# A nanobody against phospholipase A2

The target was a phospholipase A2 from Archelosauria, a member of an enzyme family that hydrolyses phospholipids. The site was mostly loop, with some helix, and brought together two stretches of the chain, one close to the C-terminus.

Target sequence: MKQLPGISLLFLCWLPSTCSNLIQFADMLKHMTGKLALLNYNDYGCYCGLGGSKQPLDETDWCCHTHDCCYGKMSALGCHPKLGSYRYSIQSGSIACSSTTTCEKLTCECDKAAAMCFQRAARTYHKKYLYYPNFLCKGSSPPC

Starting nanobody: EVQLVESGGGLVQAGGSLRLSCVASGITIDDDPLAWYRQPPGNERDWVATIIGDSTYYADSVKGRFTVSRDNAKNTLYLQMNSLEPEDTATYYCWDQDDDIWGQGTLVTVSS

Predicted complex (target, then binder):
């Protein structure tokens, strides 16, 4: 479904064992940025949310491009980065990934890196890119 | 009215260096996203590097060899190209992403 980014994420999270990593990632984002992920990052720019193409619009959008690439690498290794769960902790703004299986550890590191990236990009975040129309995206897609 | 003008291209031997310039007129470049693209002969235009504020991003094929920068006082975007290889031969374009404006291009030929 082409109109799935916000609805699809909520629908997928209705099954906790299916959406555990997305819930964990949302928790990391709230701690690092103070923002709720579904309201602020679920459909932002050209890459934050479902799919992505063309040139990322700003620093936040580049975080999403990098995260998409990271998940793509996990899928290529046979992992399912949007499914399952991993072990992590957050203390004093610091995220520690503690899972021992390869897929869980690497997926946690993708989400940790993205959360830190969003934190660094927070000062240039603009609400004008929230729900950005895909047809306005220009340029070529940077490769991973 | 709004123009981007590239310069600094030319013929260079493999292993050499060039610095490309892109001078903007009719707009003020600030922290806006600016990029370099290149079009090898007979091929599509490929992304090379982007600068947004103080952040820089590079295609893997040029990472470590090319450096993008800008001088807001001179309204100029730069691309420093080191350790040039024959596969870097292309017409190089600068792009103002917000305005969707391209320069005319400057040809870089790297001979072996």
């Amino acid at each position: 479904m082409k109109q799935l980014p916000g609805i699809s994420l909520l629908f997928l999270c209705w099954l906790p064992s299916t959406c555990s990593n997305l819930i964990q990632f949302a928790d990391m984002l709230k701690h690092m940025t103070g923002k709720l992920a579904l309201l602020n990052y679920n459909d932002y720019g050209c890459y934050c949310g479902l799919g992505g193409s063309k040139q990322p619009l700003d620093e936040t959008d580049w975080c999403c491009h990098t995260h998409d690439c990271c998940y793509g690498k996990m899928s290529a290794l046979g992992c399912h980065p949007k499914l399952g769960s991993y072990r992590y902790s957050i203390q004093s703004g610091s995220i520690a990934c503690s899972s021992t299986t390869t897929c869980e550890k690497l997926t946690c590191e993708c989400d940790k890196a993205a959360a830190m990236c969003f934190q660094r990009a927070a000062r240039t975040y603009h609400k004008k890119y929230l729900y950005y129309p895909n047809f306005l995206c220009k340029g070529s897609s940077p490769p991973c | 009215e709004v123009q981007l003008v590239e310069s600094g291209g030319g013929l260079v031997q493999a292993g050499g260096s060039l610095r490309l310039s892109c001078v903007a007129s009719g707009i003020t470049i600030d922290d806006d996203p600016l990029a370099w693209y290149r079009q090898p002969p007979g091929n599509e235009r490929d992304w090379v590097a982007t600068i947004i504020g103080d952040s820089t991003y590079y295609a893997d094929s040029v990472k470590g060899r090319f450096t993008v920068s800008r001088d807001n006082a001179k309204n100029t975007l730069y691309l420093q190209m080191n350790s040039l290889e024959p596969e870097d031969t292309a017409t190089y374009y600068c792009w103002d992403q917000d305005d969707d404006i391209w320069g005319q291009g400057t040809l870089v030929t790297v001979s072996s």

All structures and binding effects described here came from prediction, and none from measurement. Residues are numbered sequentially along each chain, without an antibody scheme.

In the starting model, the binder's CDR2 lay against target Asp58, Glu59 and Trp62, while CDR3 reached target Gln55, Pro56, Lys138 and Gly139. The framework took part too: binder Trp47 packed on target Trp62, Pro142 and Pro143, and binder Tyr37 hydrogen-bonded to target Gln55 and Ser140. Each mutant was built on and compared with the current lead, initially this starting design.

## CDR1 and CDR2 beside target residues 57 to 59

Alanine in place of binder Ser55 ranked about level with the start, which remained the lead. Serine had hydrogen-bonded to target Glu59 and packed against it, whereas alanine kept only the packing. That hydrogen bond was apparently worth little, as often happens where water can substitute.

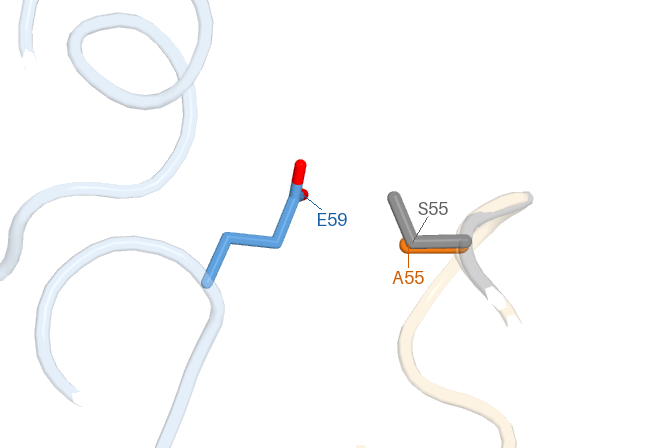
Alanine in place of binder Ser55 beside target Glu59, with the old side chain gray, the new one orange and target residues blue. Each close-up shows one of several predicted models, with close polar atoms joined by dashes; the text goes by what most predictions agree on, which may be fewer bonds.

With glutamine in place of binder Pro33, the mutant ranked lower and was dropped. The CDR1 proline had only grazed target Leu57, and the glutamine mutant could not be placed reliably. Proline may have mattered by restraining the backbone.

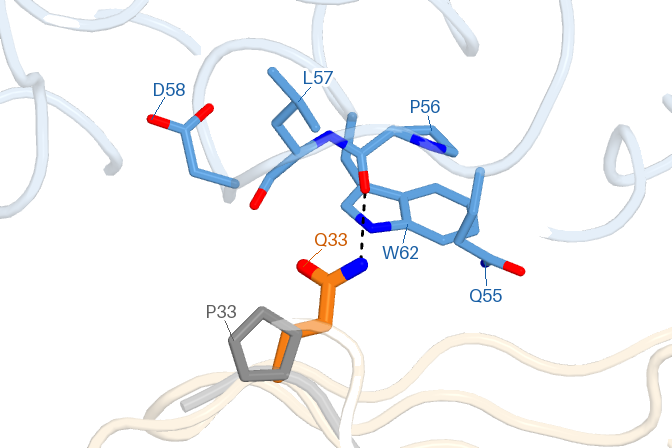
Glutamine in place of binder Pro33, with target Gln55 to Asp58 and Trp62.

Valine in place of binder Ile52 was expected to help, and this mutant became the current lead. Both residues packed on target Asp58, so the differences lay elsewhere. Binder Asp31 gained a salt bridge to target Arg123 and packing on Thr124, and binder Asp54 gained a backbone hydrogen bond to target Glu59. Losing a methyl group perhaps let the loops settle closer.

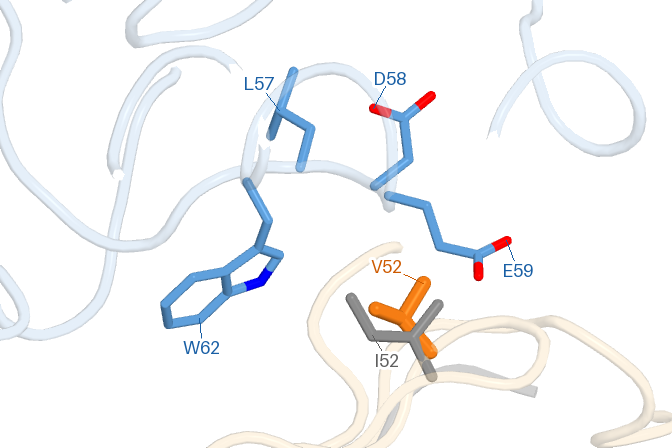
Valine in place of binder Ile52, with target Leu57, Asp58, Glu59 and Trp62.

## CDR3 at target Gln55 and Pro56

Histidine in place of binder Gln97 ranked far lower than the current lead. Glutamine had packed on target Gln55 and hydrogen-bonded to the backbone of Gln55 and Pro56. No dependable binding mode emerged with histidine. With the loops arranged as in this lead, a rigid ring may have been unable to reproduce the flexible amide's bonds.

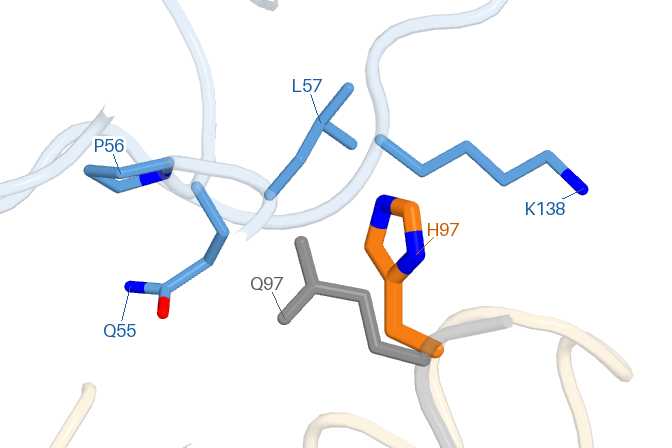
Histidine in place of binder Gln97, with target Gln55, Pro56, Leu57 and Lys138.

## CDR2 between target Trp62 and Arg123

Glutamine in place of binder Tyr57 was expected to hurt badly. Tyrosine had packed on target Trp62, and without it the position of the nanobody became uncertain. A slender polar side chain was probably a poor substitute for an aromatic face against the indole.

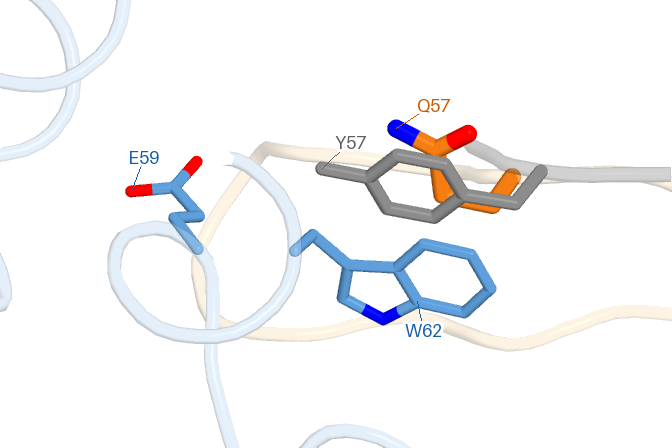
Glutamine in place of binder Tyr57, with target Glu59 and Trp62.

The mutant with arginine in place of binder Gly53 ranked lower. Glycine had made only marginal contact with target Glu59, Arg123 and Thr124. Arginine packed on Thr124 but brought its positive charge close to Arg123, and the contacts that binder Asp31 and Asp54 had gained alongside Val52 disappeared. Repulsion between the arginines was a plausible cause, and the lead stayed unchanged.

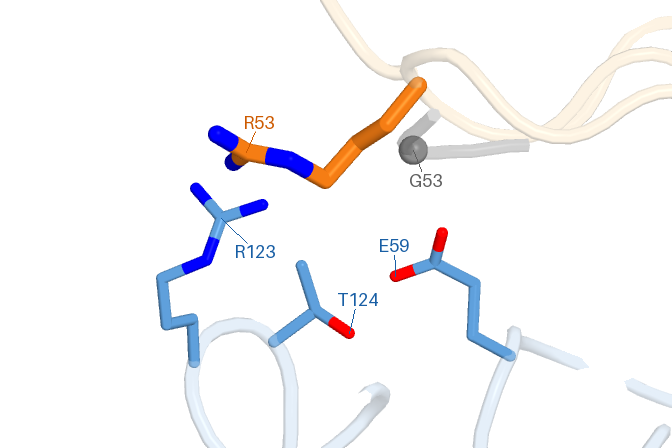
Arginine in place of binder Gly53, with target Glu59, Arg123 and Thr124.

## Across the binder's loops

The next mutant combined threonine in place of binder Gly53, aspartate in place of Ser55, tyrosine in place of Trp95 and glutamate in place of Asp98. It ranked far lower and gave no trustworthy complex. In the lead, binder Trp95 had packed on target Gln55, Lys138 and Gly139, and binder Asp98 had hydrogen-bonded to target Tyr129. A smaller ring at 95 or a new acid beside target Glu59 could have been costly, but no replacement could be singled out.

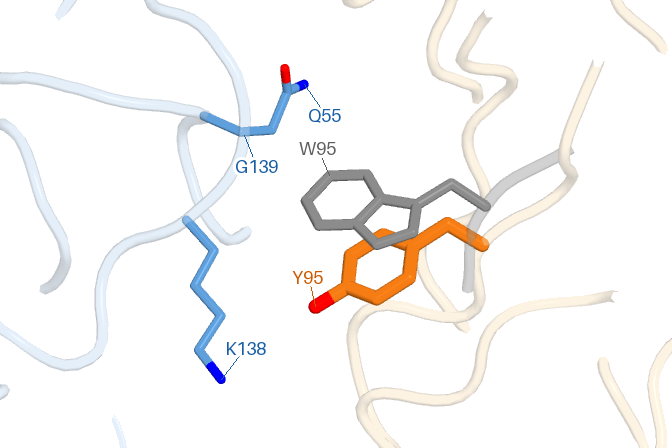
Tyrosine in place of binder Trp95, with target Gln55, Lys138 and Gly139.

Glutamate in place of both binder Asp31 and Asp54, phenylalanine in place of Pro33 and tyrosine in place of Asp98 were together expected to hurt greatly. Asp31 and Asp54 had each formed a salt bridge with target Arg123. Glutamate preserved their charge at a longer reach, while the two aromatics added considerable bulk. The mutant's placement was too doubtful to show which mattered.

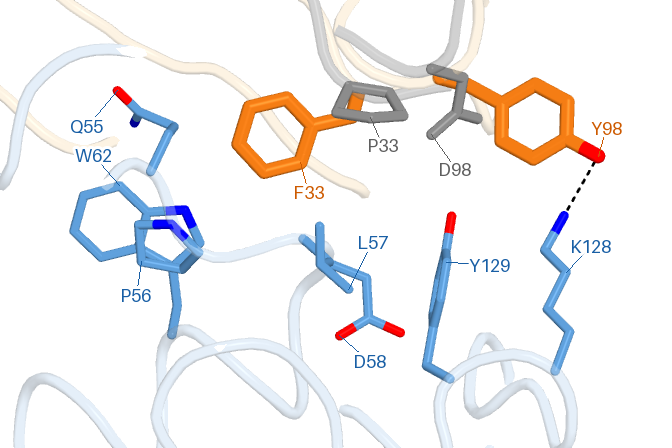
Phenylalanine in place of binder Pro33 and tyrosine in place of Asp98, with target residues including Leu57, Trp62, Lys128 and Tyr129.

Another mutant carried aspartate in place of binder Pro33, glycine in place of Asp54, and alanine in place of both Ser55 and Asp98. It ranked well below the current lead, with no convincing fit. These replacements removed side chains that had bonded to target Arg123, Glu59 and Tyr129, and put a charge near target Leu57. Ala55 alone had been neutral in the starting design, which cast suspicion on the others without separating them.

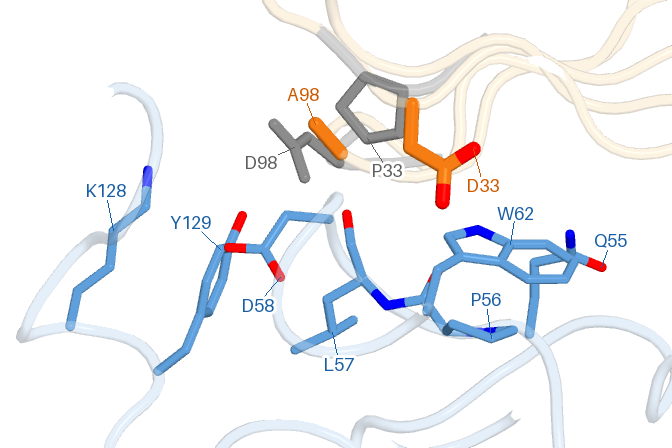
Aspartate in place of binder Pro33 and alanine in place of Asp98, with target residues including Leu57, Asp58, Lys128 and Tyr129.

Phenylalanine in place of binder Gly53, glycine in place of both Asp54 and Ser55, and serine in place of Asp99 gave a mutant that ranked higher. It became the current lead. Phe53 packed on target Thr124, as arginine had, but without the charge. The glycines gave up the bonds to target Glu59 and Arg123, and binder position 99 made no lasting contact before or after.

The wider interface shifted as well. Binder Asp31 left target Arg123 and Thr124, and binder Gln97 lost its bond to the target Gln55 backbone. Meanwhile binder Pro33, Val52 and Gln97 all closed around target Leu57. Burying that leucine may have outweighed the lost polar contacts, though the credit belonged to the replacements as a group.

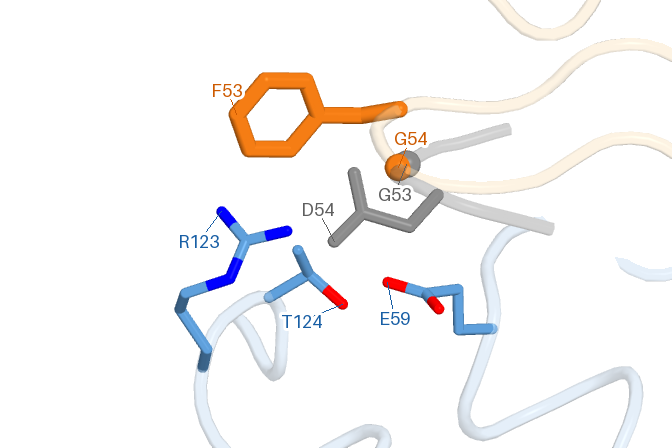
Phenylalanine in place of binder Gly53 and glycine in place of Asp54, with target Glu59, Arg123 and Thr124.

## CDR3 at the target's C-terminal loop

Histidine in place of binder Gln97, tried on this lead, was expected to help and was carried forward. Glutamine had by now been packing on target Leu57 and Lys138 and hydrogen-bonding to the Leu136 backbone. Histidine kept all that and added a bond to the Lys138 backbone, although binder Asp100 lost its salt bridge to that lysine. The replacement that had hurt earlier now faced different partners, which likely explained the reversal.

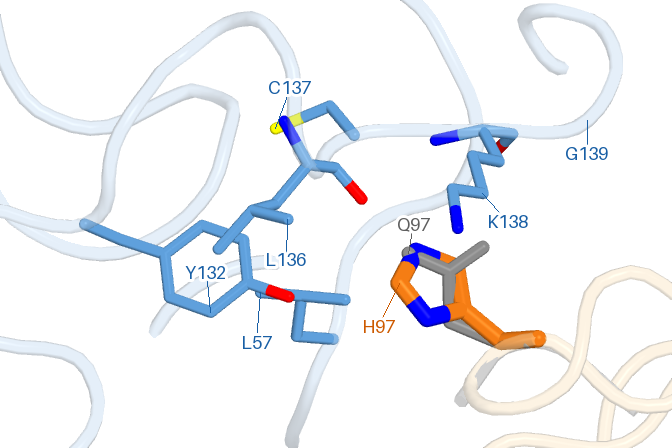
Histidine in place of binder Gln97, with target Leu57, Tyr132 and Leu136 to Gly139.

## The outer edge of CDR1

Aspartate in place of binder Thr28 left the ranking essentially unchanged and was not kept. Neither residue touched the target consistently, so the added charge presumably faced solvent.

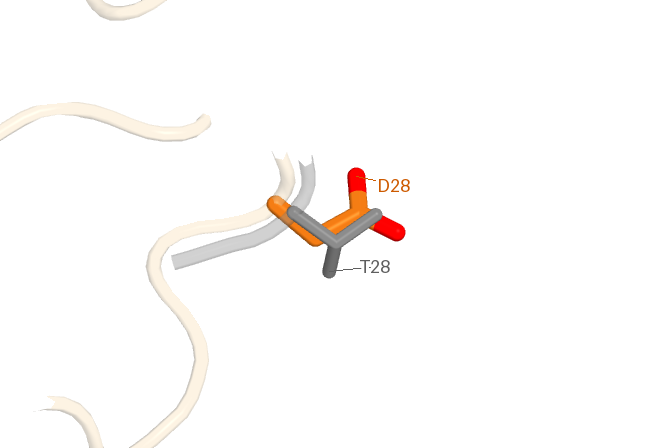
Aspartate in place of binder Thr28, with no target residue near enough to draw.

Serine in place of binder Asp30 was likewise expected to make little difference, and the current lead stood. This position also lay clear of the target with either side chain.

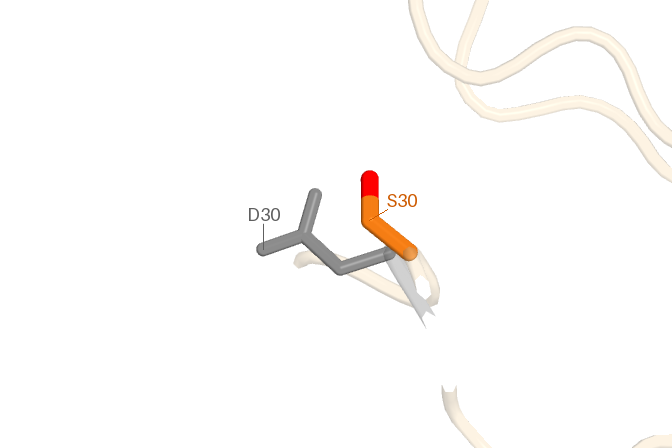
Serine in place of binder Asp30, with no target residue near enough to draw.

## CDR2 and CDR3 around target Leu57

Putting aspartate back in place of binder Gly54 ranked far lower. Glycine had merely brushed target Glu59 and Thr124, whereas aspartate restored the salt bridge to Arg123. Binder Phe53 also gained packing on target Asp58, and binder Gly55 a backbone bond to target Glu59. However, binder Val52 came off target Leu57, and binder His97 lost its bond to target Leu136. The salt bridge seemed to draw the nanobody away from more valuable contacts.

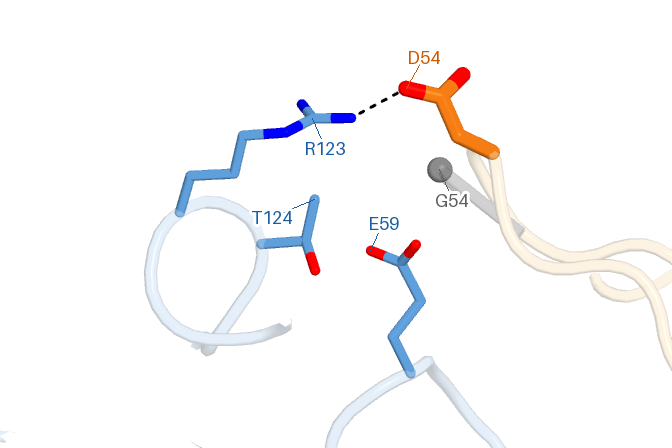
Aspartate in place of binder Gly54, with target Glu59, Arg123 and Thr124.

Tryptophan in place of binder His97 was expected to hurt severely. It still packed on target Leu57 and Lys138, but histidine's bonds to the Leu136 and Lys138 backbone gave way to a bond from the binder's own backbone to Lys138. The larger ring, with only one nitrogen, probably could not match the imidazole's hydrogen-bonding geometry.

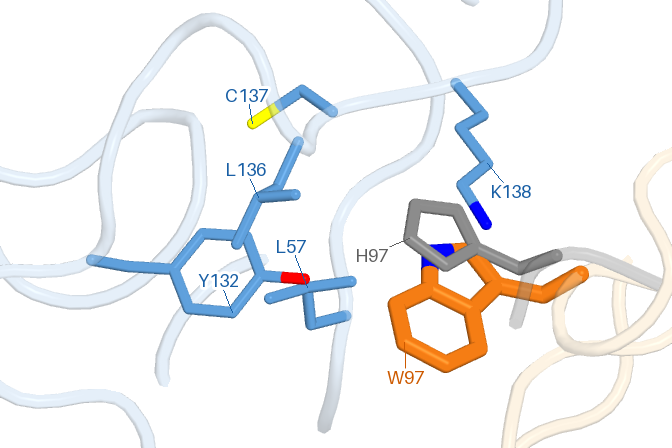
Tryptophan in place of binder His97, with target Leu57, Tyr132, Leu136, Cys137 and Lys138.

With isoleucine restored in place of binder Val52, the mutant ranked much lower. Valine had packed on target Leu57 and Asp58, while isoleucine lay against Asp58 and Glu59 and missed the leucine. As in the earlier comparison, the smaller residue appeared to seat CDR2 better.

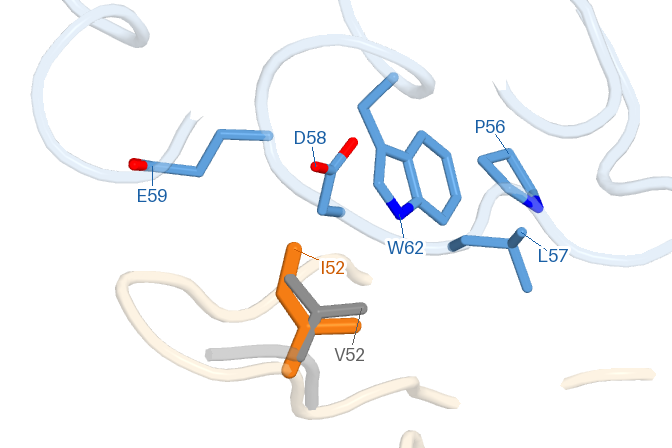
Isoleucine in place of binder Val52, with target Pro56 to Glu59 and Trp62.

## What the target wants from a binder

The best design carried Val52, Phe53, Gly54, Gly55, His97 and Ser99. It ranked far higher than the start, with a confidently predicted interface.

Final nanobody: EVQLVESGGGLVQAGGSLRLSCVASGITIDDDPLAWYRQPPGNERDWVATIVFGGTYYADSVKGRFTVSRDNAKNTLYLQMNSLEPEDTATYYCWDHDSDIWGQGTLVTVSS

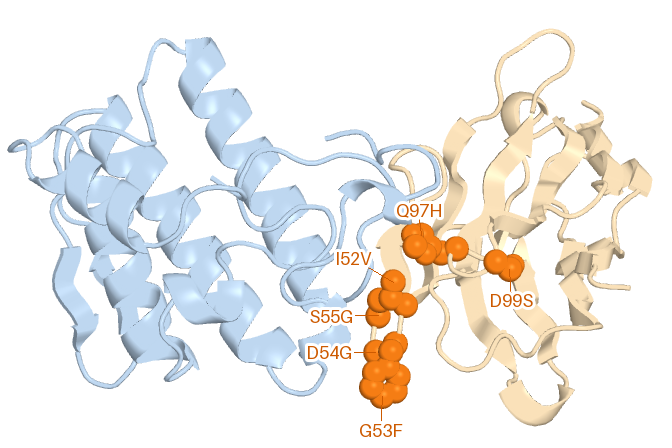
The final complex, with the target pale blue, the binder pale orange and side chains that differ from the start as orange spheres.

The predictions favored enclosing target Leu57 with binder Pro33, a compact hydrophobic valine at 52 and histidine at 97. Histidine, which also bonded to the target's Leu136 and Lys138 backbone, was preferred only in the design with the remodelled CDR2 tip. That tip worked with an uncharged aromatic at 53 against target Thr124 and glycine at 54.

Target Trp62 favored an aromatic partner at binder position 57. Binder Trp47 on target Trp62, Pro142 and Pro143, and binder Trp95 on target Gln55, Lys138 and Gly139, supplied further packing. Binder Tyr37 and Thr50 hydrogen-bonded to target Ser140 and Gln55, respectively, though none of these four was varied alone. Binder positions 28 and 30 tolerated the charge changes tried.

The models argued against glutamine at binder 33 or 57, a positive charge at 53, and extra bulk at 52 or 97. They also disfavored regaining a salt bridge to target Arg123 at the expense of the packing around Leu57.